Engineer: The target is a putative ankyrin repeat-containing protein from Fabaceae, possibly just one domain of it: MLDDNDITLQDMNGNTAFFIAAAAGNMKIVDLMLKINPKLPIIKGAKGCAPIQYAALQGRYKMTWHLYDETIHCFEEKDWELLFFACIYTGIYGKYY

The starting design is a 63-residue minibinder: MSEEEEEEFKEYLKELRKIFKKDPKLKKDSFGALLKILAQVEDPEERRKIIKAFIKQVLKKVQ

This is the structural model for those sequences.
Amino acid sequence: MLDDNDITLQDMNGNTAFFIAAAAGNMKIVDLMLKINPKLPIIKGAKGCAPIQYAALQGRYKMTWHLYDETIHCFEEKDWELLFFACIYTGIYGKYY
Amino acid sequence: MSEEEEEEFKEYLKELRKIFKKDPKLKKDSFGALLKILAQVEDPEERRKIIKAFIKQVLKKVQ
Repeated sequence: MLDDNDITLQDMNGNTAFFIAAAAGNMKIVDLMLKINPKLPIIKGAKGCAPIQYAALQGRYKMTWHLYDETIHCFEEKDWELLFFACIYTGIYGKYY
Repeated sequence: MSEEEEEEFKEYLKELRKIFKKDPKLKKDSFGALLKILAQVEDPEERRKIIKAFIKQVLKKVQ
């Protein structure tokens, strides 16, 4: 059973469980966690990336779209550009991170 | 993707960044629309086609 204190815990790489679920494309877990803490999308993890950016780097466009409206209101210009470039790059070049 | 195609797309992306720097609203609206479409497509080759068309349409729109 997840609660507010457990759900924001970060591993040794800075990743929350939410970050990992988003990167994996696990929509059900992501939705459950968002109901508990809607600020989870802005907690940055591996390489300073937000969950939406890492989902994009993994080529998970459905997850990226799912998180888009809630996340972009908090993005600085550089964060948005990284997200945009991740989606374009992975779609054109077929490389995933 | 051929080396020629890669260079062509790098030039398109360079021009796209210039356009979006000048028009942040177009950037947000256009990318949101693109991402919604990409979320519905599983085939990587279809995604490439969609992204290529998107870039060309944005470049055409400002000319």

Where does it sit?

Analyst: Its three helices meet a helical, largely hydrophobic target surface between Tyr61 and Tyr93. Every residue we name from 61 upward is the target's; lower numbers are the binder's. All structures and binding effects here are computational predictions, not measurements. Each step is compared with the parent, the best design so far.

Engineer: Leu16 in helix 1 rests against Phe84. Does L16K improve predicted binding, or is it a liability?

Analyst: A large liability. No reliable pose emerges, probably because a charged lysine suits this aromatic patch poorly.

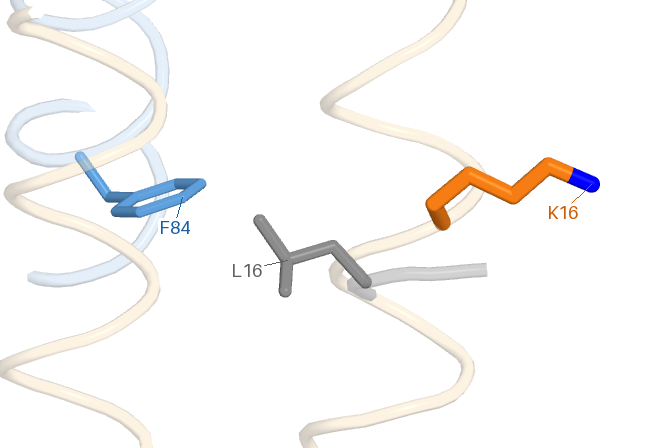
L16K beside target Phe84, laid onto the parent's pose, with the old side chain gray, the new one orange and target residues blue. Only one of the repeated predictions is pictured each time, with dashes for its possible hydrogen bonds; the discussion ignores those that don't recur across predictions.

Engineer: Lys10 has no stable partner, and Leu34 grazes Ile88. Does K10S with L34Q leave modelled binding intact?

Analyst: No, it impairs it severely, leaving the pose uncertain. A polar glutamine near Ile88 may be costly, but the mutations aren't separated.

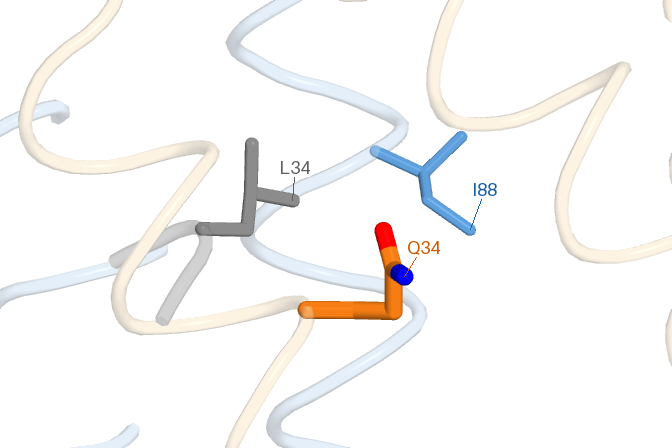
L34Q near target Ile88.

Engineer: Glu42, in a loop, brushes Lys62. Is E42Q bad news for predicted binding?

Analyst: It's neutral news. Gln42 holds no contact, so that charge seems dispensable. The parent stays.

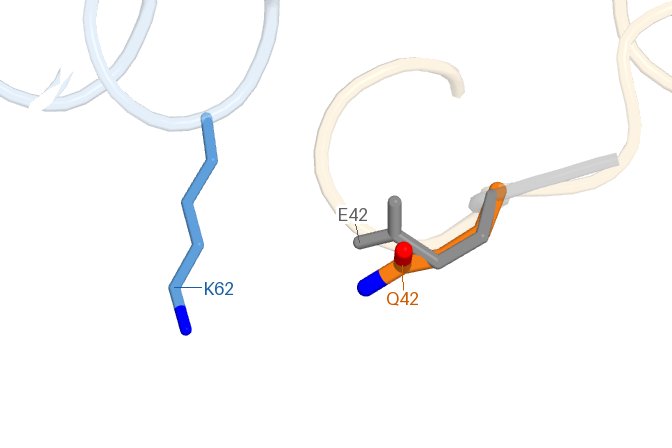
E42Q near target Lys62.

Engineer: Lys36 in helix 2 lies against Trp65. Up, down or flat: how does K36F affect computed binding?

Analyst: Far down, with no dependable pose. Perhaps lysine's flexible chain fits along the tryptophan where a rigid ring cannot.

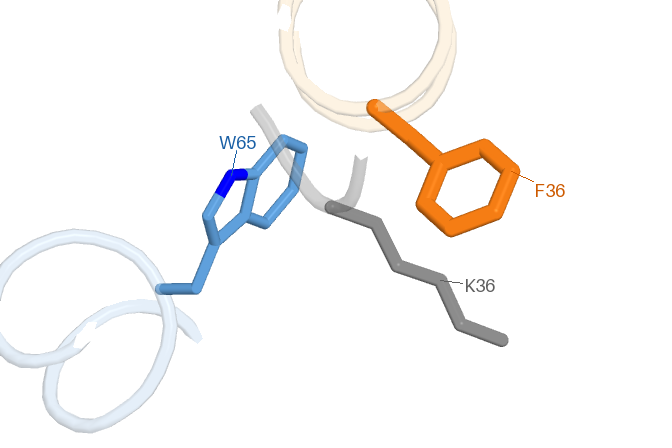
K36F beside target Trp65.

Engineer: Lys28 makes a backbone hydrogen bond to Tyr68, and Ala39 touches Lys62 and Trp65. Do K28V and A39E together help or hurt?

Analyst: They hurt predicted binding. Glu39 reaches Tyr61 and adds a salt bridge and backbone hydrogen bond to Lys62, while Val28 only skims Tyr68. Either the lost Tyr68 bond or crowding at 39 could outweigh the gains.

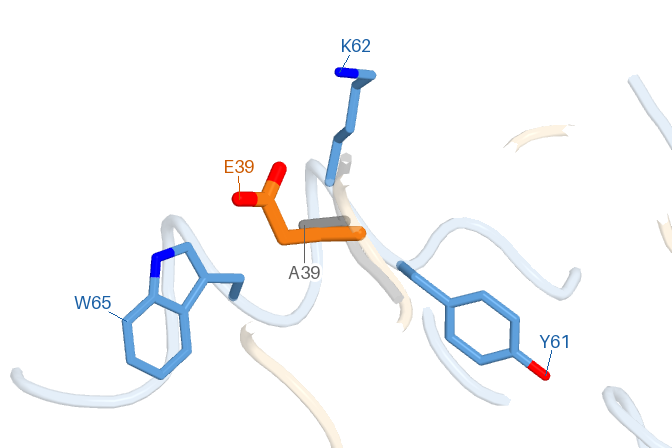
A39E among target Tyr61, Lys62 and Trp65.

Engineer: Arg48 in helix 3 leans on Ile92 and hydrogen-bonds to its backbone. Does R48W preserve modelled binding?

Analyst: No, it impairs it. Trp48 still meets Ile92 but drops the hydrogen bond, which may explain the decline even though Glu6 gains one to Tyr93.

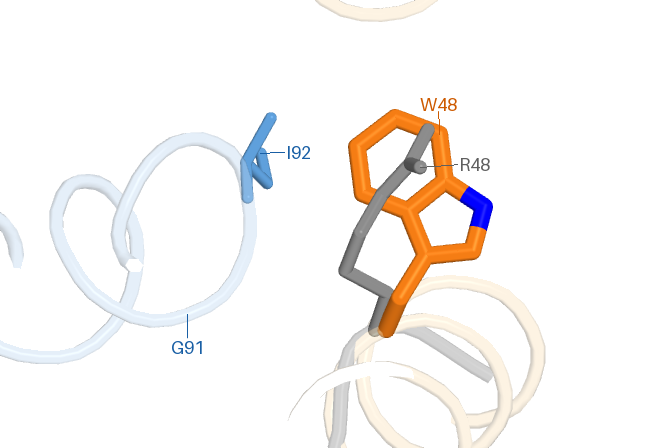
R48W beside target Gly91 and Ile92.

Engineer: Ile51 contacts Ile88, Gly91 and Ile92, and Phe54 contacts Phe84. Is I51W with F54V bad news?

Analyst: Yes, predicted binding suffers. Trp51 adds hydrogen bonds to Tyr61 and the Cys87 backbone, but Val54 leaves Phe84, and Phe31 loses Trp80. The lost aromatic packing may matter more than the new bonds.

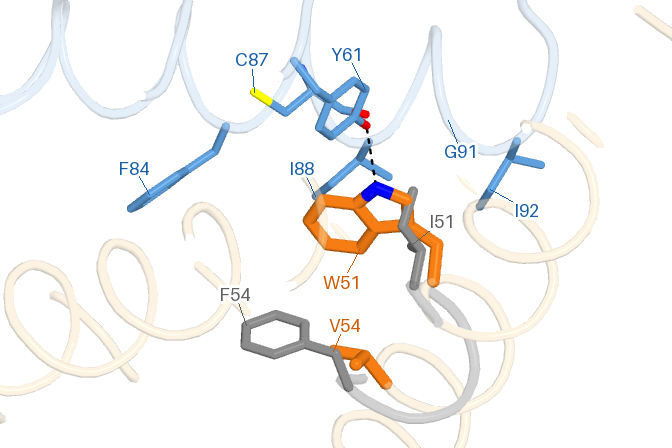
I51W and F54V with target Tyr61, Phe84, Cys87, Ile88, Gly91 and Ile92.

Engineer: Back to Lys10, which lacks a steady contact. Which way does K10E move computed binding?

Analyst: Up. Glu10 hydrogen-bonds to Tyr93, and Leu16 picks up Phe85. A carboxylate is a good acceptor for a tyrosine hydroxyl, which likely anchors helix 1. This becomes the parent.

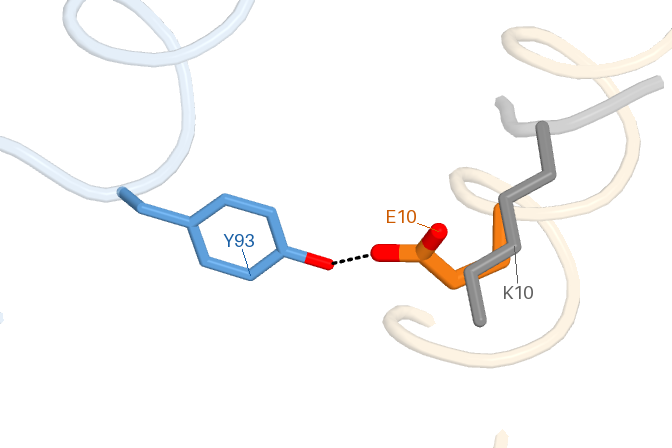
K10E beside target Tyr93.

Engineer: Leu35 touches Tyr61, Thr64, Trp65 and Tyr68, while Gln40 has no regular partner. Are L35I and Q40E an improvement or a liability?

Analyst: A predicted improvement, and both carry forward. Ile35 keeps those neighbors except Tyr68, and Glu40 stays unengaged. Elsewhere, Glu10 bonds to Tyr89, and Leu13 settles against Ile88 and Tyr89. The binder may seat better, though neither mutation can take sole credit.

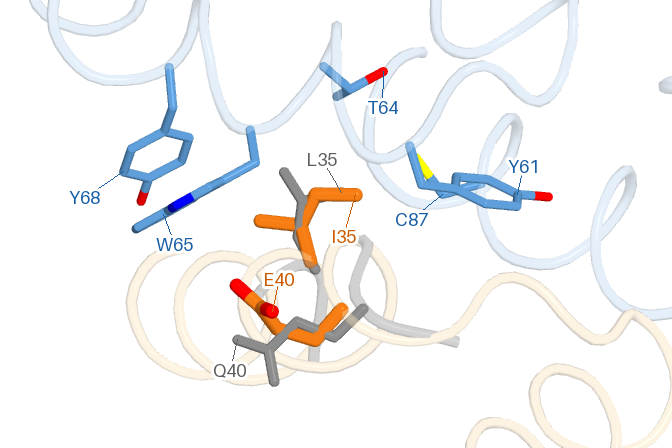
L35I and Q40E, with target Tyr61, Thr64, Trp65, Tyr68 and Cys87.

Engineer: Phe20 sits on Phe84, and Ile55 on Ile88. Does modelled binding survive F20H with I55L?

Analyst: No, it falls sharply, and the pose is unresolved. Histidine's polarity may suit Phe84 badly, or leucine's shape may fit Ile88 less well.

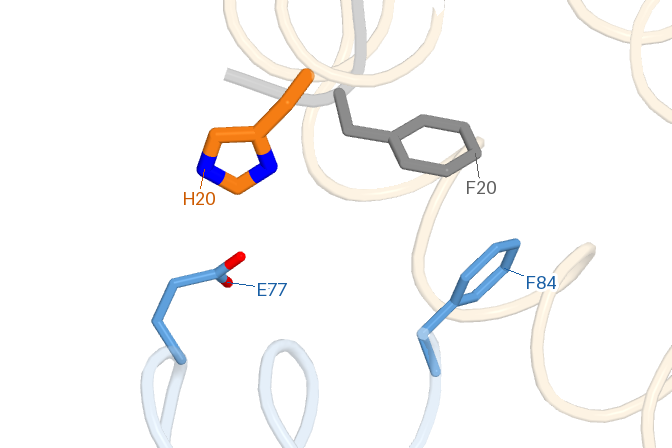
F20H laid onto the parent's pose, near target Glu77 and Phe84.

Engineer: Lys27 forms salt bridges with Glu77 and Glu81 and lies along Trp80 and Phe84. Is K27R bad news?

Analyst: Yes, predicted binding suffers. Arg27 retains Glu77 and Trp80 but loses Glu81 and Phe84, while Phe9 and Leu13 leave Ile88. The charge is unchanged, so the broader side chain probably fits less well.

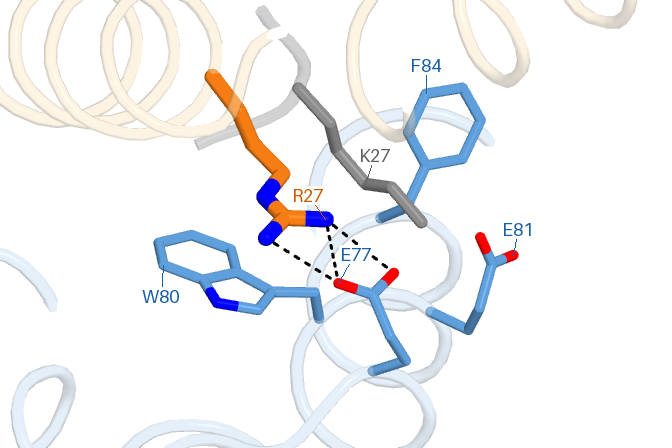
K27R among target Glu77, Trp80, Glu81 and Phe84.

Engineer: Met1 touches Ile92. Up, down or flat for M1F?

Analyst: Far down, by prediction. Phe1 reaches both Ile92 and Tyr93, but Glu10 loses its Tyr89 bond, and Leu13 trades Ile88 and Tyr89 for Phe85. The ring may pull helix 1 out of place.

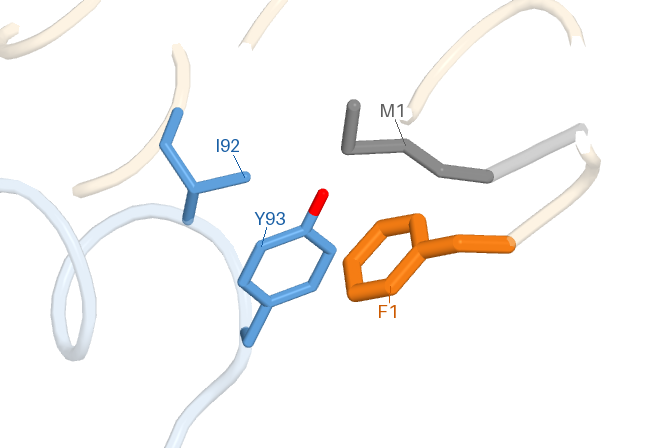
M1F near target Ile92 and Tyr93, with the old binder laid onto the new pose.

Engineer: Glu10 bonds to Tyr89 and Tyr93, and Leu13 contacts Ile88 and Tyr89. Do E10K and L13R help or hurt?

Analyst: They hurt modelled binding. Lys10 finds no partner, Arg13 moves to Phe85, and neighboring contacts rearrange. Giving up both an acceptor and a hydrophobic side chain plausibly unseats helix 1.

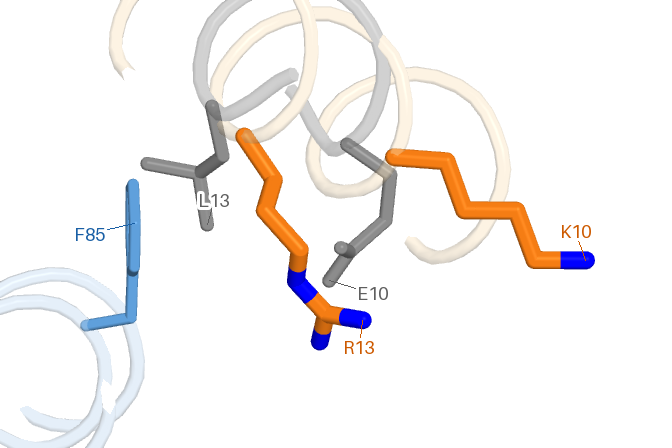
L13R and E10K, with target Phe85 and the old binder laid onto the new pose.

Engineer: Ala39 now touches only Trp65. Does A39S leave predicted binding intact?

Analyst: No, it impairs it greatly. Ser39 meets Lys62 and Trp65, while Ile55 loses Ile88. Polarity may be unwelcome here, as the Glu39 variant also suggests, but the contacts don't explain so large a drop.

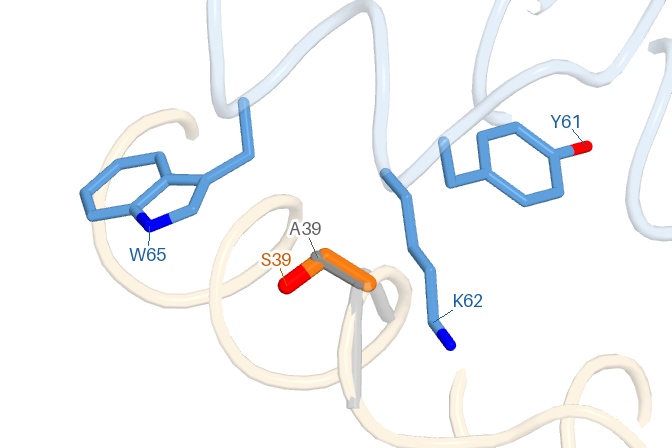
A39S among target Tyr61, Lys62 and Trp65.

Engineer: Phe31 contacts Tyr68, Trp80, Leu83, Phe84 and Cys87, and Glu10 holds Tyr89 and Tyr93. Is E10M with F31M bad news?

Analyst: Yes, computed binding suffers heavily. Met10 disengages, and Met31 keeps only Trp80, Leu83 and Phe84. Losing the tyrosine hydrogen bonds is a plausible cause, though Met31 may contribute.

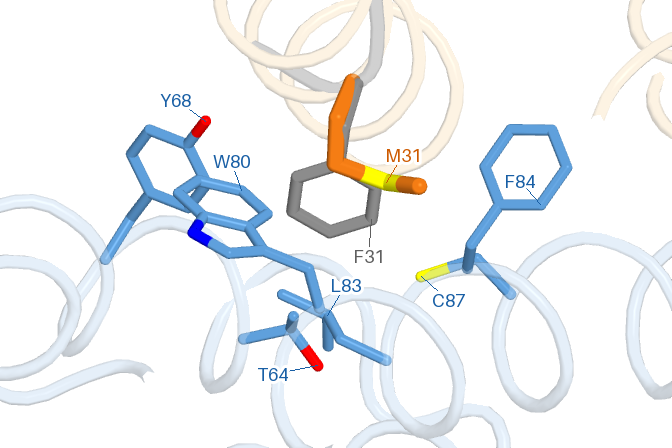
F31M among target Thr64, Tyr68, Trp80, Leu83, Phe84 and Cys87.

Engineer: Phe54 only grazes Phe84 in this parent. Which way does F54Q move predicted binding?

Analyst: Far down. Gln54 makes no lasting contact, Lys27 loses Glu81 and Phe84, and Leu13 loses Ile88. Phe54 may support the binder's own core, which would also fit the decline in the Val54 variant.

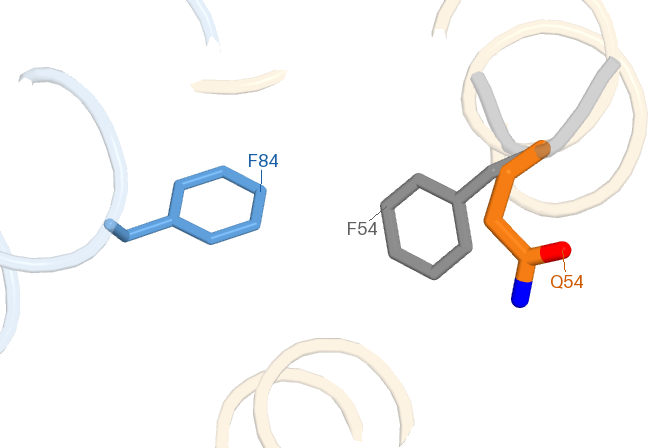
F54Q near target Phe84.

Engineer: Phe31 still spans Tyr68, Trp80, Leu83, Phe84 and Cys87. Is F31T an improvement or a liability?

Analyst: It improves predicted binding and is kept. Thr31 retains Trp80, Leu83 and Phe84, while Leu34 gains Phe84 and Ile88, and Pro24 meets Glu77. A compact side chain may let helix 2 settle closer. Met31 had the same partners, but it is longer and came with the loss of Glu10.

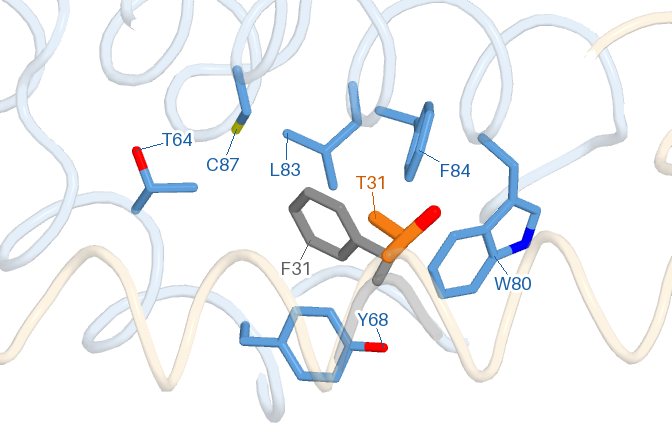
F31T among target Thr64, Tyr68, Trp80, Leu83, Phe84 and Cys87.

Engineer: Which design comes out best overall?

Analyst: The one combining K10E, F31T, L35I and Q40E. Its predicted binding is far better than the start's, and its interface is modelled with confidence: MSEEEEEEFEEYLKELRKIFKKDPKLKKDSTGALIKILAEVEDPEERRKIIKAFIKQVLKKVQ

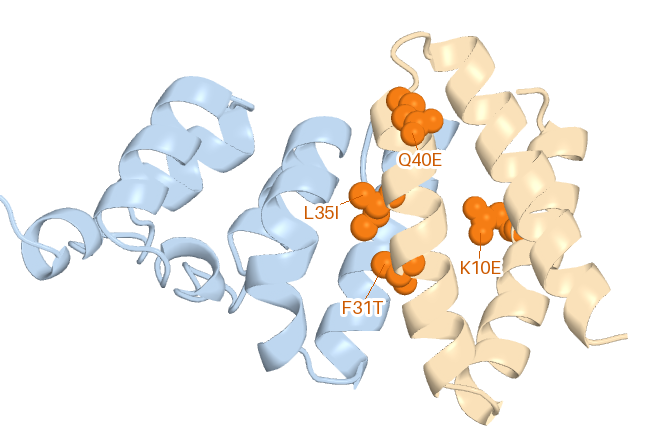
The final complex, with the target pale blue, the binder pale orange and side chains differing from the start as orange spheres.

Engineer: So what does this target want from a binder?

Analyst: The predictions favor hydrophobic coverage of Phe84, Phe85, Ile88 and Ile92, supplied by Phe9, Leu13, Leu16, Phe20, Leu34, Ile51, Phe54 and Ile55. Around that patch, they favor an acceptor such as Glu10 for Tyr89 and Tyr93, Lys27 for the acidic Glu77 and Glu81, and Arg48 over tryptophan beside Ile92.

Along helix 2, they favor a compact Thr31 against Trp80, Leu83 and Phe84, with Ile35, Lys36 and a small, nonpolar Ala39 around Trp65. Ile35's benefit appears only together with Glu40.

They argue against charged or polar replacements at 16, 39 and 54, and against aromatic rings at 1, 36 and 48. Added contacts at one position can still accompany weaker predicted binding, so judge a mutation by how the whole interface settles.